Q: The target is a DUF4352 domain-containing protein: MVFFKYFSVSGQANKEKLDDGLQSTAAEKKRLISVLIQVDGYANNKIVGYHETTKVFEIPDSLIDTPANTGSTNQQYSFNRLNEIPVGIDMPVGTTFKVGIVCGATAKNITGAYMYEVIE

The starting design is a 69-residue minibinder: MSLEEIAIEFMRYLMNNGAEDAERYANMTIKVDGDTVSVEFDDDDDGAERAEEILEELQEFVDERRESS

Where do they meet?

A: All structures and binding outcomes here are computed, not measured. The binder's first strand pairs with a target strand, with backbone hydrogen bonds from binder Met28, Ile30 and Val32 to target Tyr6, Phe4 and Val2. The binder's first helix lays Ala7, Ile8, Met11 and Met15 over a largely hydrophobic target surface that includes Phe4, Tyr6, Leu36 and Met115.

Q: What does M15I/N16E do in the binder's first helix?

A: Predicted binding is weaker. Ile15 keeps most of methionine's contacts and adds backbone hydrogen bonds to target Gln38 and Thr111, but loses target Ile37. Position 16 stays peripheral. Binder Ala7 and Ile8 also lose packing, so the helix may sit less well.

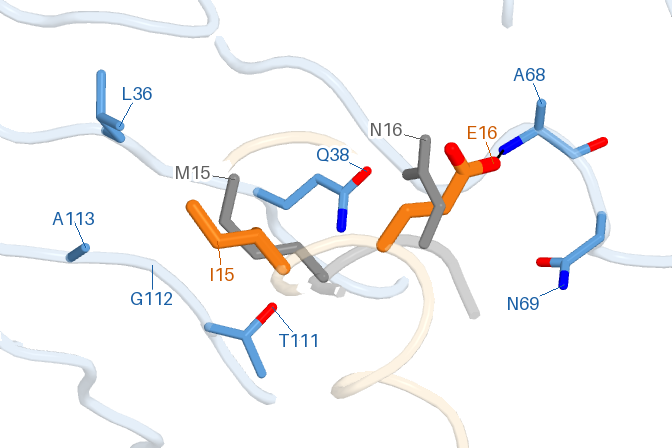
M15I/N16E near target Leu36, Gln38 and Thr111, with old side chains gray, new ones orange and target residues blue. Dashes in these pictures mark polar contacts in a single prediction; the description keeps to bonds found in a majority of the models.

Q: And A19L/K31R?

A: Predicted binding is stronger, and this becomes the working design. In the second helix, Ala19 has no stable contact, whereas Leu19 reaches target Ser10 and Asn109. Arg31 lies against target Met1 and Phe3, as lysine does. The added packing plausibly helps, though neither swap is tested alone.

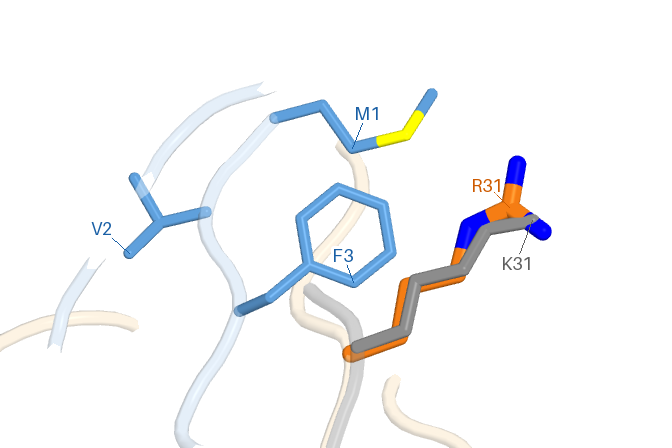
K31R beside target Met1, Val2 and Phe3.

Q: How does E4D/A22S compare with that?

A: It is predicted to bind much more weakly. Glu4 in the first helix rests on target Val2, which the shorter aspartate only grazes. Position 22 in the second helix remains marginal to target Tyr6 and Ser8. Lost nonpolar contact at position 4 may contribute.

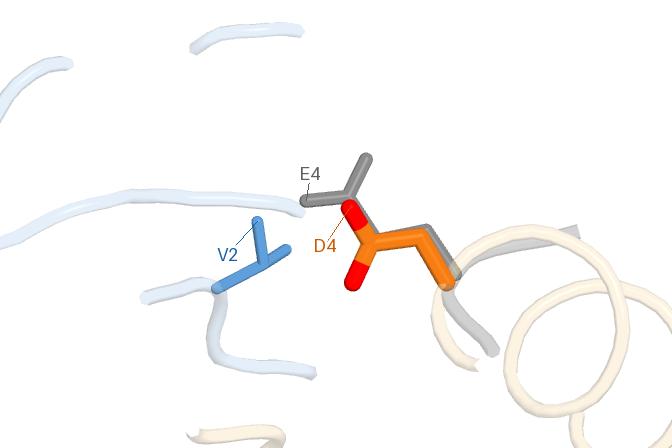
E4D beside target Val2.

Q: What about E4K/R12K?

A: This variant has weaker predicted binding. Lys4 keeps target Val2 and adds Met115. Further along the helix, Lys12 hydrogen-bonds to target Asn83 but lacks the salt bridge that the working design's Arg12 makes with target Glu84. Keeping the charge does not guarantee keeping the interaction.

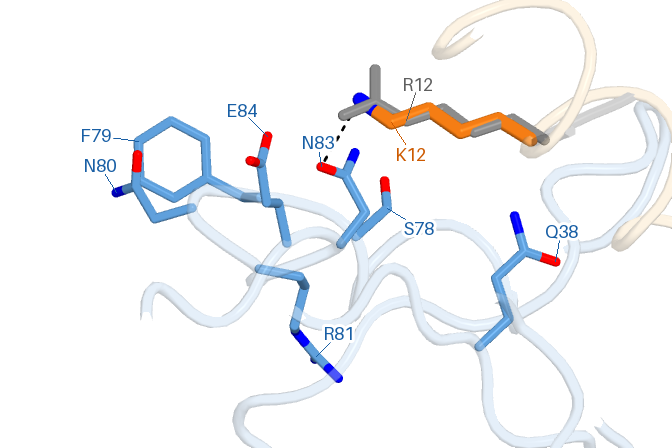
R12K near target Asn83 and Glu84.

Q: What happens with A7V/M11Y?

A: Predicted binding becomes much weaker. Val7 touches target Phe4, as alanine does. Tyr11 keeps target Phe4 and Leu36, adds Tyr6 and Ala113, and hydrogen-bonds to the Phe4 backbone, but binder Leu19 loses target Asn109. A rigid ring may fit this central position less well than flexible methionine.

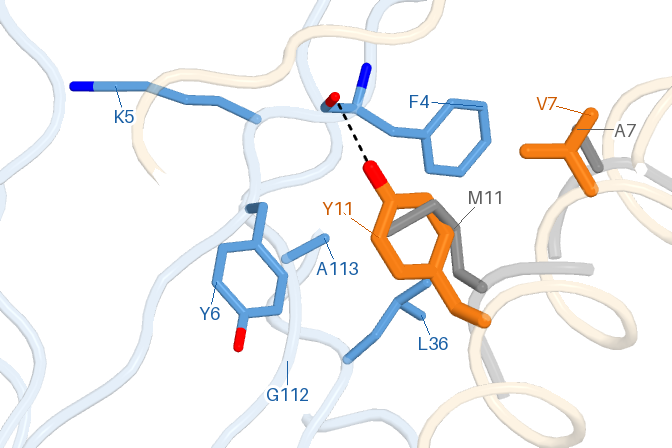
A7V/M11Y near target Phe4, Tyr6, Leu36 and Ala113.

Q: And A22S/R31A?

A: Predicted binding is essentially unchanged, so the working design stays. Ser22 settles against target Tyr6, while Ala31 keeps target Phe3 and loses Met1. The effects may be small or may cancel.

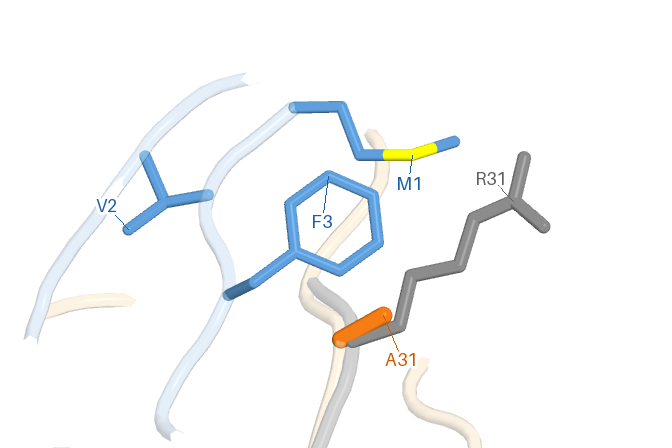
R31A beside target Met1, Val2 and Phe3.

Q: How does Y25L/R31Y fare?

A: Its predicted binding is much weaker. Leu25 in the second helix still meets target Tyr6, and Tyr31 still meets target Met1 and Phe3. Binder Met15 even gains a backbone hydrogen bond to target Gln38, so the contacts don't explain the drop.

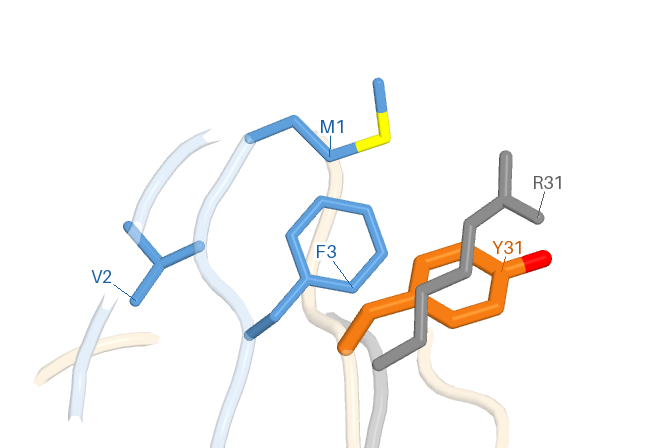
R31Y beside target Met1, Val2 and Phe3.

Q: What about T29V/I30L, in the binder's first strand?

A: The prediction is weaker binding. Val29 adds target Lys5 to its Phe3 contact, and Leu30 preserves both packing and backbone pairing with target Phe4. However, binder Met28 stops packing against target Tyr6, suggesting that the new shapes disturb a neighbor.

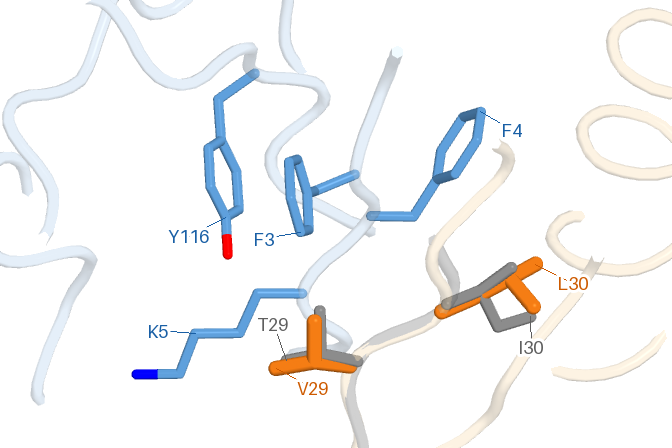
T29V/I30L near target Phe3, Phe4 and Lys5.

Q: And A7K/I8V?

A: Predicted binding is much weaker, and the binder shifts. Lys7 spreads from target Phe4 to Leu36 and Met115 and forms a salt bridge with Glu84, while Val8 loses isoleucine's hold on that hydrophobic patch. Binder Glu4, Met11 and Met15 lose contacts too. The long lysine may be displacing the helix.

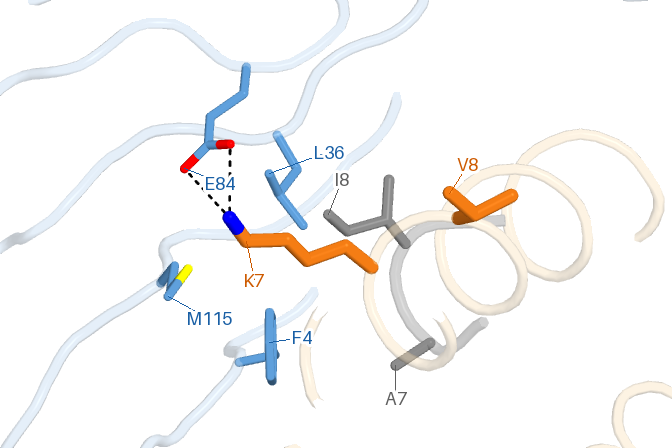
A7K/I8V near target Phe4, Leu36, Glu84 and Met115, with the old binder laid onto the new pose.

Q: What does G18K/V32I do?

A: Binding is predicted to be much weaker, with no reliable placement of the binder. In the working design, loop residue Gly18 skims target Tyr6 and Thr111, and Val32 pairs with target Val2. Glycine may allow a turn that lysine resists, but that is conjecture.

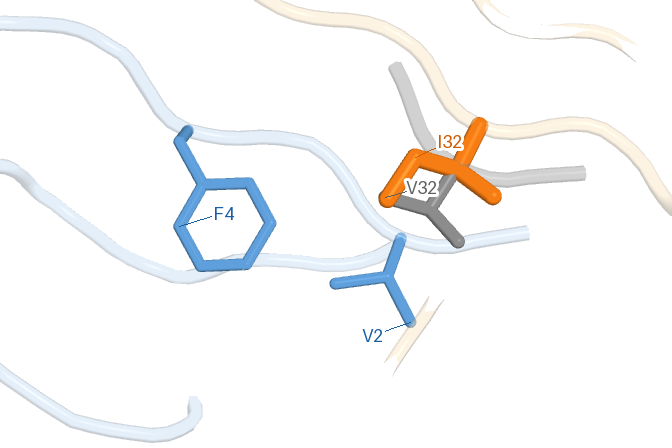
V32I near target Val2 and Phe4.

Q: How about N16E/L19Q?

A: Predicted binding stays about level, and neither swap is kept. Position 16 remains at the fringe. Gln19 gives up leucine's packing on target Ser10 but hydrogen-bonds to target Ser8, Ser10, Asn109 and the Val9 backbone. This polar patch seems to accept either chemistry, perhaps because the new bonds only repay the cost of displacing water.

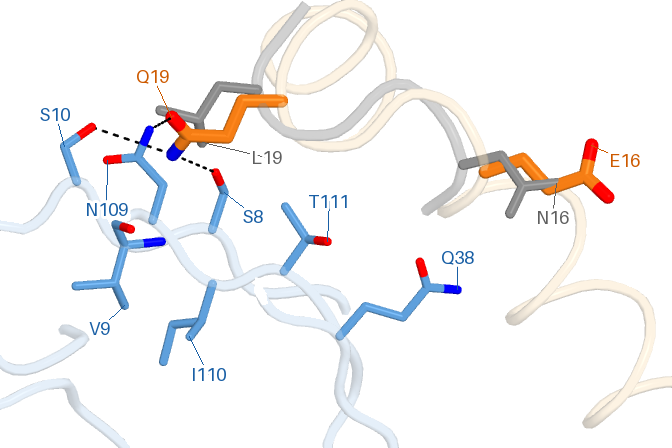
N16E/L19Q near target Ser8, Val9, Ser10, Gln38 and Asn109.

Q: And E4F/M11W?

A: That pair makes predicted binding much weaker. Phe4 of the binder extends from target Val2 to target Phe4 and Met115, and Trp11 adds target Tyr6 and Ala113. Meanwhile, binder Leu19 trades target Asn109 for Tyr6, and binder Met28 loses its packing there. As with M11Y, a large ring may crowd the interface.

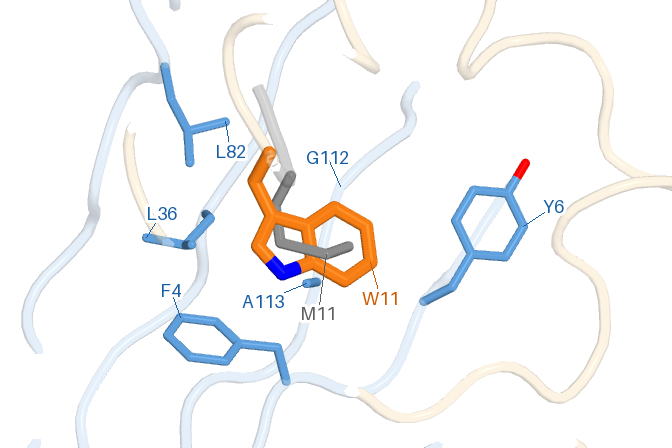
M11W among target Phe4, Tyr6, Leu36 and Ala113.

Q: What comes of Y25F/D33I?

A: Predicted binding is much weaker, and the pose is too uncertain to interpret. The swaps remove a hydroxyl from Tyr25, which lies against target Tyr6, and a charge from strand residue Asp33, which touches target Met1. Either loss could matter.

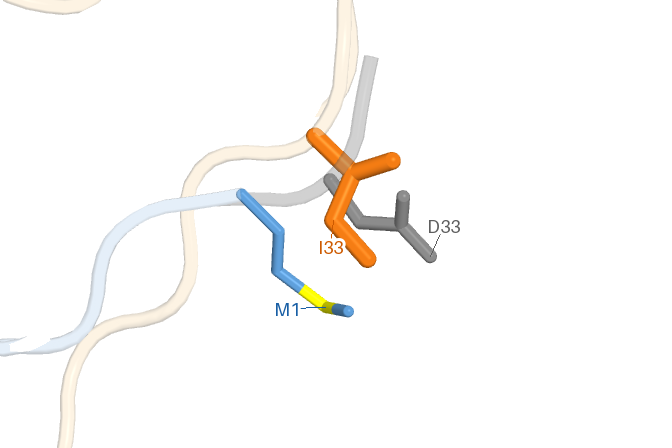
D33I beside target Met1.

Q: What about I8V/D33E?

A: This one is predicted to bind more weakly. Val8 retains target Phe4 and Leu36 but no longer reaches Met115, while Glu33 keeps target Met1. Isoleucine's extra carbon probably helps fill the hydrophobic patch.

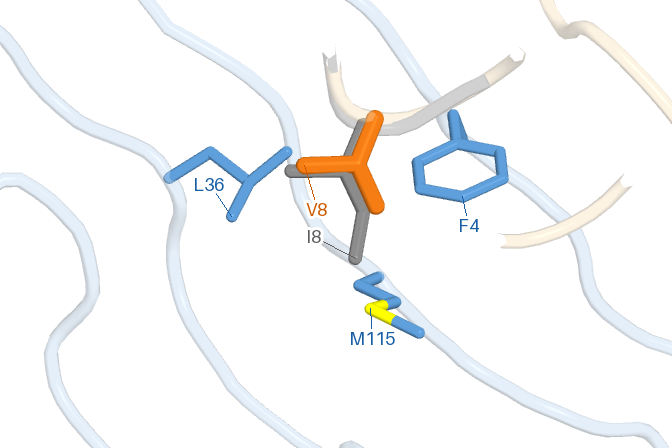
I8V near target Phe4, Leu36 and Met115.

Q: And R12L/R31K?

A: Predicted binding comes out weaker. Leu12 touches target Tyr77 and Asn83 but cannot form arginine's salt bridge with Glu84. Lys31 keeps target Met1 and Phe3. Both replacements of Arg12 lose that bridge, which suggests it is useful.

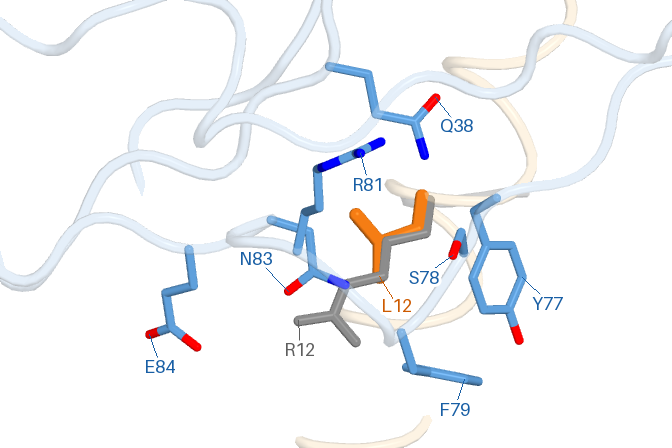
R12L near target Tyr77, Asn83 and Glu84.

Q: How does M15L/T29V do?

A: The variant shows much weaker predicted binding. Leu15 exchanges target Leu36 for Tyr6, binder Leu19 loses target Asn109, and Val29 again adds target Lys5. Together with M15I, this hints that unbranched methionine fits best beside target Thr111 and Gly112, although both variants carrying T29V also fare poorly.

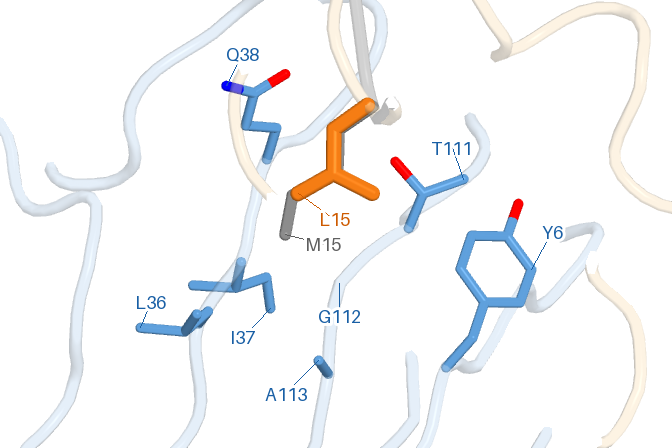
M15L among target Tyr6, Leu36, Gln38, Thr111 and Gly112.

Q: What about E4V/D63A?

A: Predicted binding is stronger, and both swaps enter the working design. Val4 touches target Val2, as glutamate does, and position 63 in the third helix has no lasting target contact either way. The contacts don't settle the cause. Valine may better suit its nonpolar partner, or removing negative charge may help.

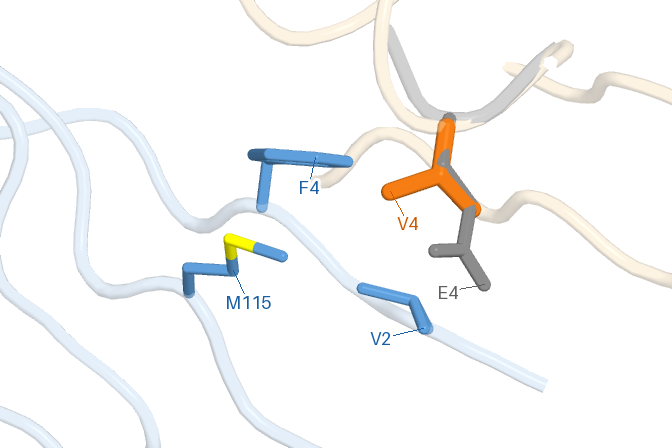
E4V near target Val2, Phe4 and Met115.

Q: And L19F/R31H?

A: Against the updated working design, predicted binding is much weaker. Phe19 keeps target Asn109 but loses Ser10, while His31 retains target Met1 and Phe3. A flat ring may follow this polar patch less well than leucine or glutamine.

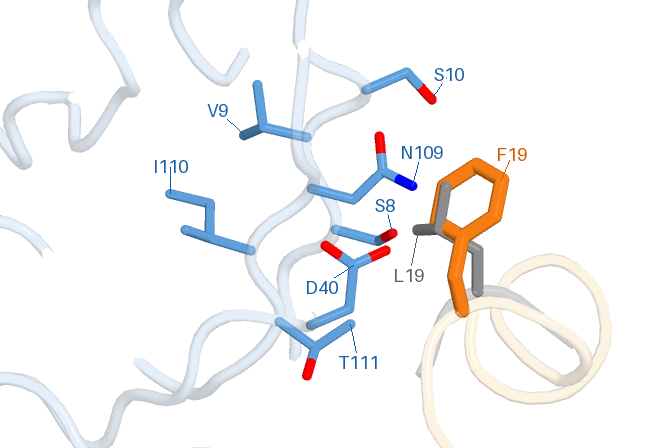
L19F near target Ser8, Ser10 and Asn109.

Q: What does A7V/N16R do?

A: It gives stronger predicted binding and is carried forward. Asn16 only brushes target Gln38 and Pro67, whereas Arg16 rests against target loop residue Asn69, with a hydrogen bond between their backbones. Val7 stays on target Phe4, where binder Val32 takes over packing from Ile30. The loop contact may explain the gain. Valine's acceptability here also points toward M11Y as the likelier problem in A7V/M11Y.

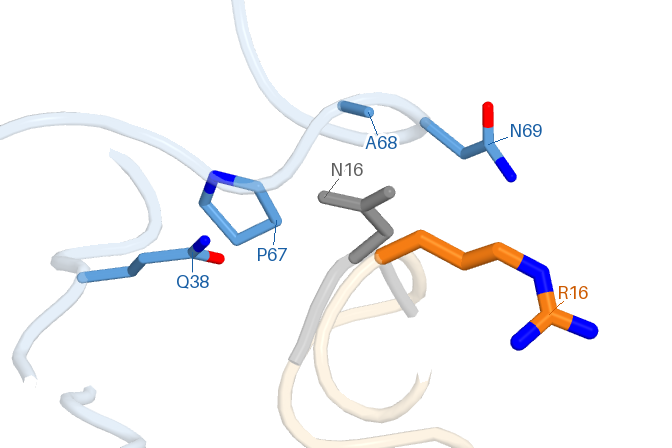
N16R near target Gln38, Pro67, Ala68 and Asn69.

Q: Which design is best overall?

A: The one carrying E4V/A7V/N16R/A19L/K31R/D63A, with much stronger predicted binding than the start and a confidently modelled interface: MSLVEIVIEFMRYLMRNGLEDAERYANMTIRVDGDTVSVEFDDDDDGAERAEEILEELQEFVAERRESS

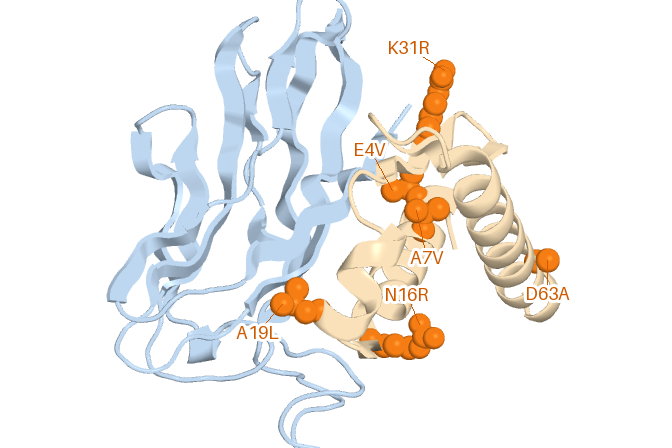
The final complex, with the target pale blue, the binder pale orange and side chains that differ from the start as orange spheres.

Q: What does this target want from a binder?

A: The predictions favor a strand that pairs with target Val2, Phe4 and Tyr6 through binder positions 32, 30 and 28, beside a helix of moderately sized hydrophobic residues. Binder Val4 and Val7 cover target Val2 and Phe4, binder Ile8 reaches target Met115, and flexible Met11 and Met15 span the target surface from Phe4 to Thr111.

At the edges, they favor binder Arg12 near target Asn83 and Glu84, although the final model lacks the salt bridge. They also favor Arg16 by target Asn69, leucine or possibly glutamine at 19 by target Ser10 and Asn109, and retaining binder Gly18 and Tyr25.

They disfavor variants with aromatic rings at binder positions 11 or 19, branching at 15, valine at 8, lysine at 7 or aspartate at 4. Because the swaps come in pairs, each single-position preference is an inference. Added contacts often accompany weaker predicted binding when neighboring residues lose theirs.